# Side-chain changes in a minibinder against a VapC toxin

The target is a VapC family toxin from a type II toxin-antitoxin system of Novosphingobium, and its sequence here may be just one domain of the protein. The binder has 72 residues.

Target: MAILIDSSVWIDHFRSPIDAIAGQILAGDVRMHRFVIGELALGSLPDRARFLRFLHALPSIPPSDHEALLAFIGEAALDNKGVGFVDAHLLKACADHGLMLWTHDRRLAEQAERLGLLHTA

Starting design: HIPTKRETKELEKELIKDVRKLLKEKGVSDKRIEQIVKTVRSAHRKVMRRTPKHDKERILELIDLLLFIHSN

A model of the two together, with the target as the first chain:
Amino acid sequence: MAILIDSSVWIDHFRSPIDAIAGQILAGDVRMHRFVIGELALGSLPDRARFLRFLHALPSIPPSDHEALLAFIGEAALDNKGVGFVDAHLLKACADHGLMLWTHDRRLAEQAERLGLLHTA
Amino acid sequence: HIPTKRETKELEKELIKDVRKLLKEKGVSDKRIEQIVKTVRSAHRKVMRRTPKHDKERILELIDLLLFIHSN
């Protein structure tokens, strides 16, 4: 099963290594999303140029149409759950593309689990 | 060329030897090295079963990138 890794997992990896990231990438199971790259680019990236090239080389899921995202938010009852706009895009990307979401954010993980989209590491 | 079962095992052994060498050079503890090796071996076997492709240099570069991030 392919997985989408969110910013919280990447940030935790920068702080303390997560072997499973390398393992999943080597297995060809990781997908990227341009909004995750955007969130990481706003923060402090180690070896910024090299790391950004690496992230852009991962297979990427395109963002959903805005109106389709708004419909998904309503259909999935994501309002007032403590998840953000990028989080909603990641959940919809997982639902549309048969991916599981890997996140360390508790509120996002709760919604991913409820929707049957949570990757368990 | 699709490697045979024997060739696949030899490629795996060579990869794991070089992964251990890289990690030891980076100062990684023996216990931690074996955890990483287990992960790498499992992932490599999965790739070789699905779409047999061995790229040791890219695997080492990935490990180096991710390990270097944690060394700083």
């Amino acid at each position: 099963m392919a997985i989408l890794i969110d910013s919280s997992v990447w940030i935790d990896h920068f702080r303390s290594p997560i072997d499973a990231i390398a393992g999943q990438i080597l297995a060809g199971d990781v997908r990227m999303h341009r909004f995750v790259i955007g969130e990481l680019a706003l923060g402090s990236l180690p070896d910024r140029a090299r790391f950004l090239r690496f992230l852009h080389a991962l297979p990427s899921i395109p963002p959903s149409d805005h109106e389709a995202l708004l419909a998904f938010i309503g259909e999935a009852a994501l309002d007032n759950k403590g998840v953000g706009f990028v989080d909603a895009h990641l959940l919809k990307a997982c639902a549309d593309h048969g991916l599981m979401l890997w996140t360390h954010d508790r509120r996002l993980a709760e919604q991913a689990e409820r929707l049957g989209l949570l990757h368990t590491a | 060329h699709i490697p045979t079962k024997r060739e696949t095992k030899e490629l795996e052994k060579e990869l794991i030897k070089d992964v251990r060498k890289l990690l030891k050079e980076k100062g990684v503890s023996d216990k931690r090295i074996e955890q990483i090796v287990k992960t790498v071996r499992s992932a490599h076997r999965k790739v070789m079963r699905r779409t047999p492709k061995h790229d040791k240099e890219r695997i080492l570069e990935l490990i180096d990138l991710l390990l270097f991030i944690h060394s700083n």

Nothing here is measured in a lab: the structures are predicted, and every effect is called from a computed assessment of the interface.

The starting design meets the target with its second and third helices and its C-terminal loop. On helix 2, binder V40, A43 and V47 lie along target G23, L26 and A27. Binder R32 forms a salt bridge with target D19, and binder K46 and R50 do the same with target D29. On helix 3, binder I59, L62, L65 and L66 cover a largely hydrophobic patch that includes target A22, I25, L26, F51 and F54, while binder D64 pairs with target R50. In the loop, binder F68, I69 and H70 reach target H13, F14, P17, P46, D47 and F51.

Each variant changes one binder residue in the parent, meaning the best design so far, and is compared with that parent.

## 1. I59F

I59F is strongly favored by the calculation. On helix 3, the phenylalanine rests against target L26, as the isoleucine did. On helix 2, binder K46 gains contact with target A27, and binder A43 loses target G23. The binder may settle a little differently, but these small shifts do not explain so large a gain. The variant becomes the parent.

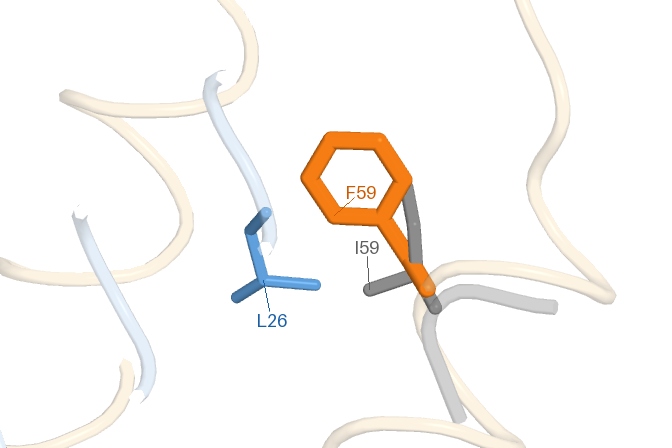
I59F beside target L26, with the old side chain in gray, the new one in orange and the target in blue. These views use one predicted model apiece and draw its polar contacts as dashes; the description keeps to bonds found in a majority of the models.

## 2. L67M

The calculation strongly disfavors L67M. The leucine, on helix 3, sits against target A22, whereas methionine only grazes target I18, D19 and A22. A slender, flexible chain probably covers this spot less firmly, and a new contact between binder I63 and target L26 does not compensate. The parent keeps L67.

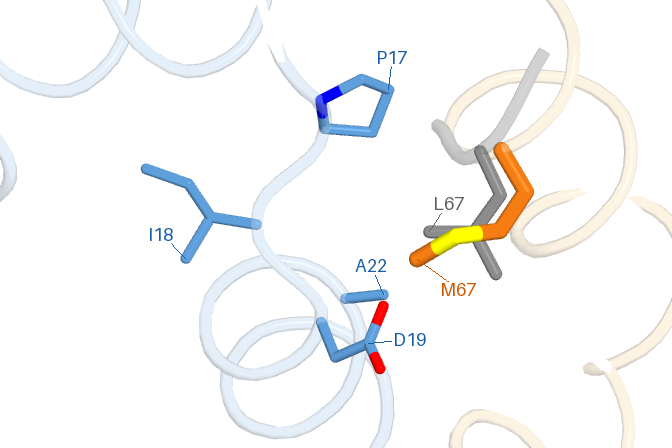
L67M with target P17, I18, D19 and A22.

## 3. L66F

L66F is heavily disfavored. In the parent, this helix 3 leucine nestles against target A22, I25 and F54, and its backbone forms a hydrogen bond with target H13. Phenylalanine touches all of these and also target I21, but the hydrogen bond disappears. Binder R50 gains one to the backbone of target A27. The ring may fit the leucine's space poorly and displace the helix, despite its longer reach. The change is dropped.

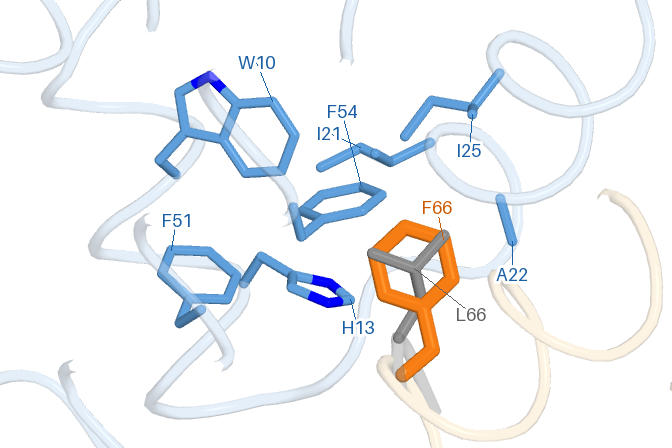
L66F among target H13, I21, A22, I25 and F54.

## 4. L65F

The calculation also disfavors L65F by a wide margin. Both side chains extend from helix 3 to target R50, F51 and F54, and binder I63 again picks up target L26, so the contacts show no obvious loss. Phenylalanine can pair well with other aromatics, but here it may be too bulky or rigid to fit. L65 stays.

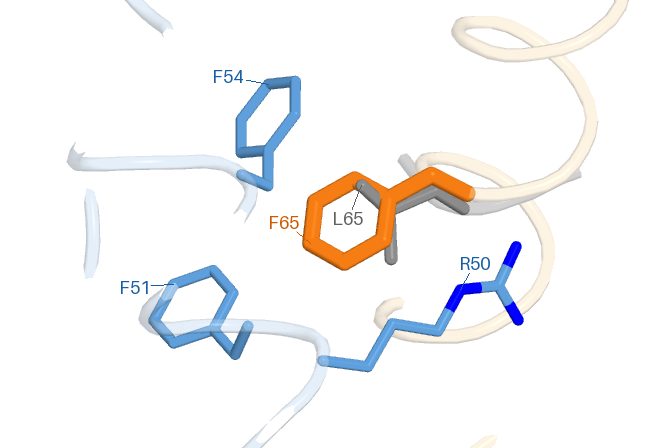
L65F next to target R50, F51 and F54.

## 5. L67W

L67W is favored by the calculation. Where leucine meets only target A22, tryptophan spreads across target D19, A22 and L26 and forms a hydrogen bond with D19. The indole offers a broad nonpolar face and an NH donor, which plausibly suits a spot where hydrophobic surface borders an acid. Binder I63 also gains target L26, but it does so in the disfavored L67M and L65F too, so that is unlikely to be the reason. The parent now carries I59F+L67W.

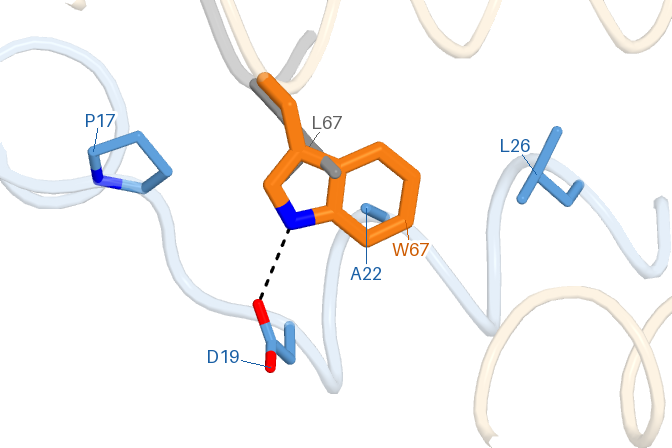
L67W with target P17, D19, A22 and L26.

## 6. A43K

A43K is sharply disfavored. The alanine on helix 2 lies against target L26 and A27. With lysine, the prediction finds no reliable placement for the binder, so new contacts cannot be read. A long, charged side chain probably has no room where the helices approach so closely. Alanine is retained.

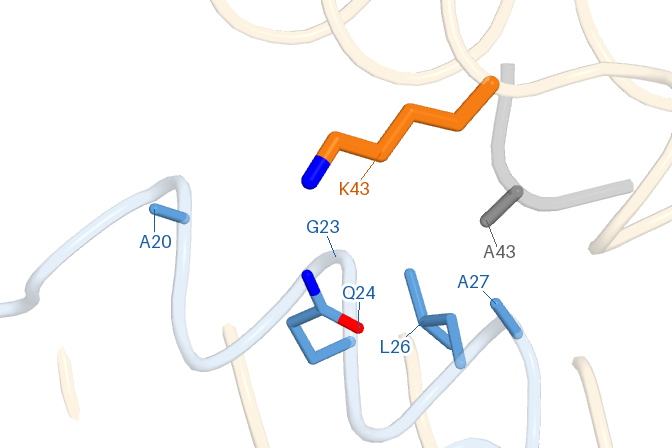
A43K laid onto the parent's pose, near target G23, Q24, L26 and A27.

## 7. D64E

The calculation is indifferent to D64E. The aspartate on helix 3 forms a salt bridge with target R50, which the longer glutamate only brushes despite having the same charge. Binder L66 gains contact with target L26. Either the shifts offset each other or the bridge contributes little. The parent is unchanged.

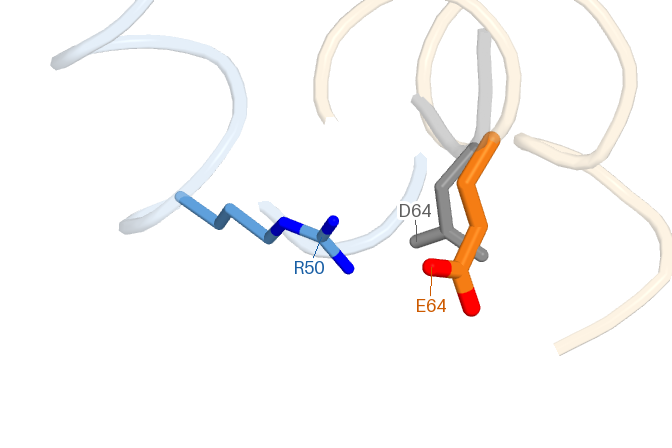
D64E opposite target R50.

## 8. I69P

The calculation favors I69P. In the parent's C-terminal loop, isoleucine touches only target P46, while proline contacts target P17, P46 and F51. Its compact ring seems to suit this cluster of nonpolar rings. Proline also restricts the backbone, which may steady the loop. The change is carried forward, making the parent I59F+L67W+I69P.

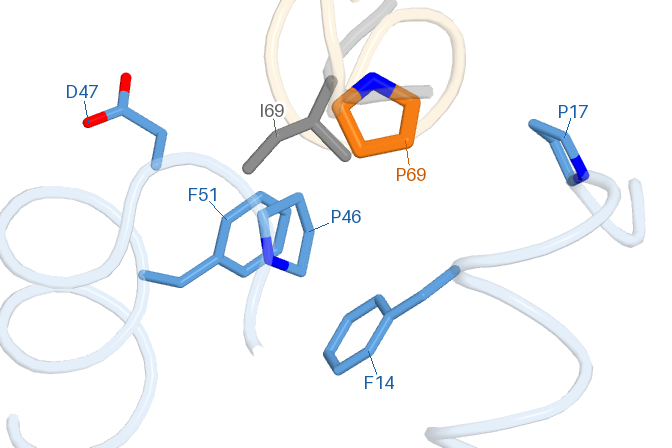
I69P with target F14, P17, P46, D47 and F51.

## 9. F59S

F59S is neither favored nor disfavored. The small, polar serine gives up phenylalanine's contact with target L26 and finds no lasting partner, and binder W67 no longer lies against target D19. Given the large gain from I59F, this is surprising. The ring appears dispensable in this parent, perhaps because W67 and P69 now help hold the pose. With no gain, F59 stays.

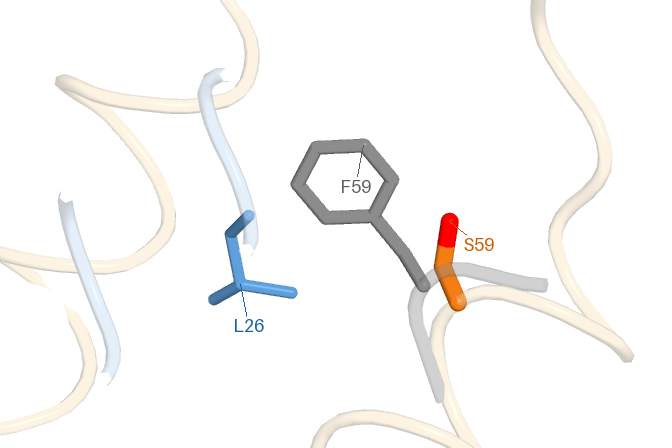
F59S near target L26.

## 10. E61Q

E61Q makes no real difference to the calculation. The glutamate on helix 3 only skims target R50, and neutral glutamine has no persistent contact with the target. The charge seems too peripheral to matter, and the change is not kept.

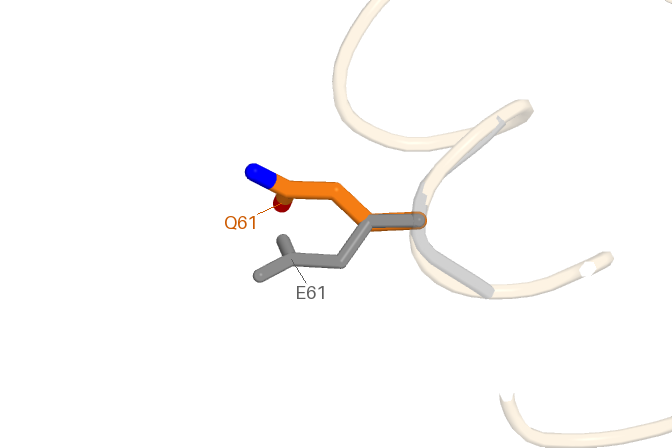
E61Q, with no target residue close enough to be drawn.

## 11. F59L

F59L comes out level with the parent. Leucine makes only glancing contact with target L26, and binder W67 again loses its packing against target D19. Together with F59S, this suggests that the current interface depends little on the size or hydrophobicity of residue 59. The parent keeps phenylalanine.

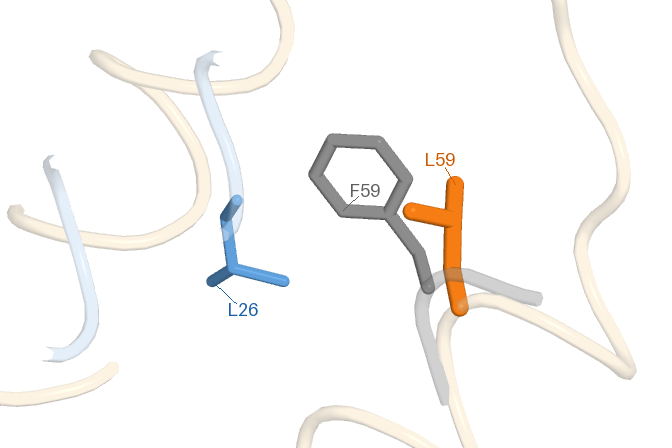
F59L beside target L26.

## 12. A43L

A43L is strongly disfavored by the calculation. As with lysine, no dependable pose emerges to replace the one in which alanine meets target L26 and A27. Leucine is uncharged and would ordinarily suit such neighbors, so bulk is the likely problem in both variants. A43 remains.

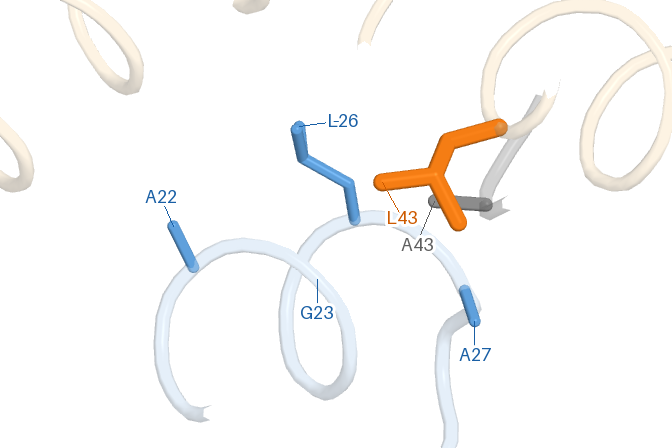
A43L with target A22, G23, L26 and A27.

## 13. D64S

The calculation treats D64S as neutral. Serine removes the charge and trades the salt bridge for a faint contact with target R50. Since glutamate also loses the bridge without penalty, this pairing probably adds little, as is common for salt bridges open to water. The parent stands.

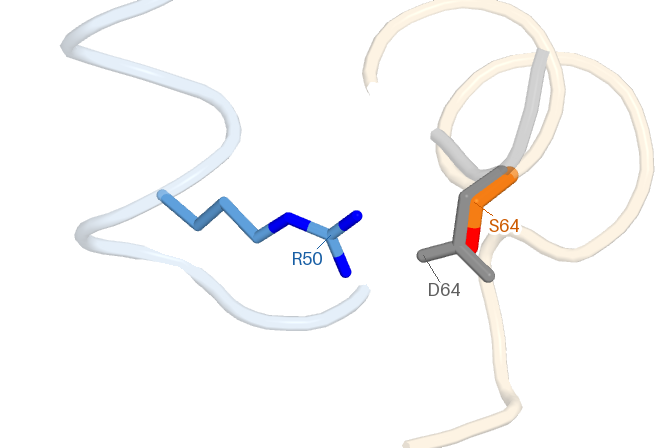
D64S facing target R50.

## 14. E61I

E61I leaves the outcome essentially unchanged. The glutamate's marginal contact with target R50 goes, and isoleucine finds no steady hold on the target. Binder R58 gains a hydrogen bond to the backbone of target L26, with no evident benefit. Position 61 seems too far out for a hydrophobic side chain to help, so glutamate stays.

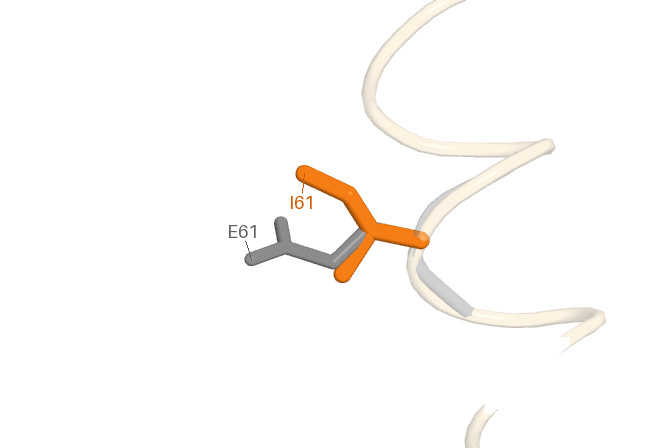
E61I, with no target residue near enough to show.

## 15. Q35N

The calculation has no preference between Q35N and the parent. On helix 2, glutamine and the shorter asparagine both sit at the fringe of target D19. Either amide could donate a hydrogen bond, but neither does so here, which may be why length has no effect. The change is set aside.

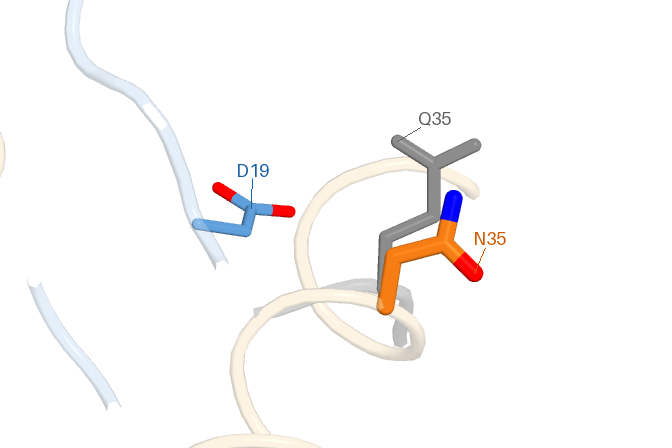
Q35N near target D19.

## 16. L65I

L65I is on a par with the parent. Isoleucine preserves leucine's contacts with target R50, F51 and F54, and the backbone of binder F68 gains a hydrogen bond to target R50. Set against L65F, this suggests that the site accepts different branching as long as the side chain stays aliphatic and similar in size. Leucine is kept.

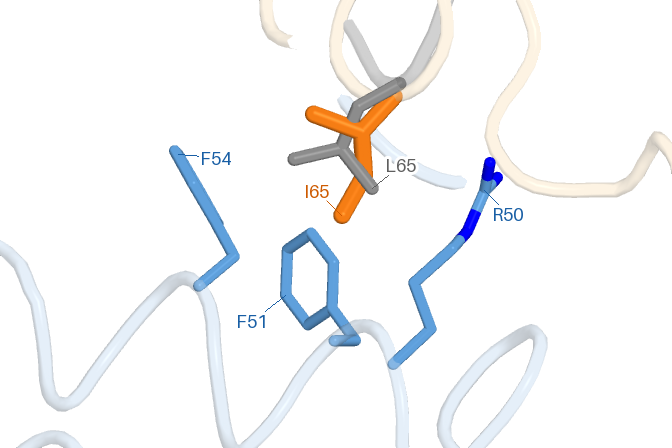
L65I against target R50, F51 and F54.

## 17. L66I

L66I is disfavored by the calculation, though less severely than L66F. Isoleucine retains the backbone hydrogen bond to target H13 and the contacts with target A22, I25 and L26, but no longer reaches target F54. Branching closer to the backbone probably leaves the far end of the site unfilled. Both replacements point to a preference for leucine's shape, and L66 stays.

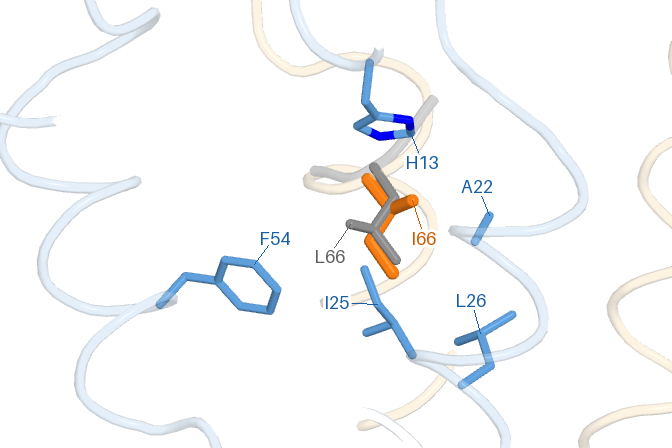
L66I among target H13, A22, I25, L26 and F54.

## The resulting design

The best design is I59F+L67W+I69P. The calculation strongly favors it over the start, and its interface is predicted with confidence.

Final design: HIPTKRETKELEKELIKDVRKLLKEKGVSDKRIEQIVKTVRSAHRKVMRRTPKHDKERFLELIDLLWFPHSN

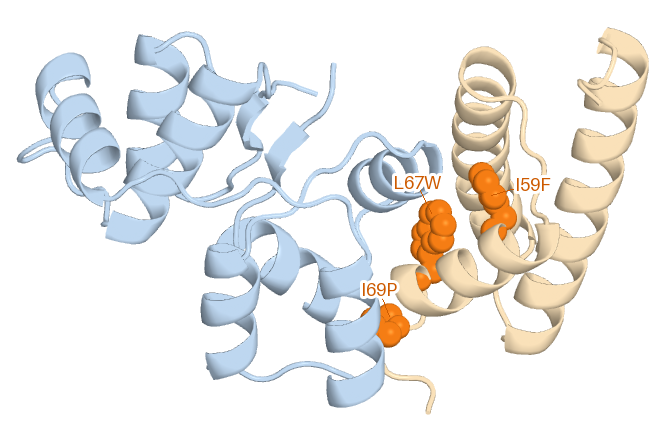
The whole final complex, with the target in pale blue, the binder in pale orange and the changed side chains as orange spheres.

## What this target wants

The predictions favor close nonpolar packing over target A22, I25, L26, A27, F51 and F54. On helix 3, they prefer leucine at binder position 66 and either leucine or isoleucine at 65, with phenylalanine to be avoided at both. On helix 2, they favor keeping position 43 small, since lysine or leucine in place of alanine leaves no reliable pose.

At the edges of this patch, the predictions favor tryptophan at binder position 67, where it covers target A22 and L26 and bonds to target D19. Flexible methionine is one to avoid there. They also favor proline at 69, against target P17, P46 and F51. Phenylalanine at 59 brings a large predicted gain over the starting isoleucine, but serine or leucine does about as well once W67 and P69 are present.

Binder positions 35, 61 and 64 tolerate every change tried, including loss of the salt bridge to target R50. The final model also has binder R32 paired with target D19, binder K46 and R50 paired with target D29, and hydrogen bonds from binder H70 and N72 to the backbone of target F14 and to target D47, respectively. No variant tests those binder residues, so their contribution is unknown.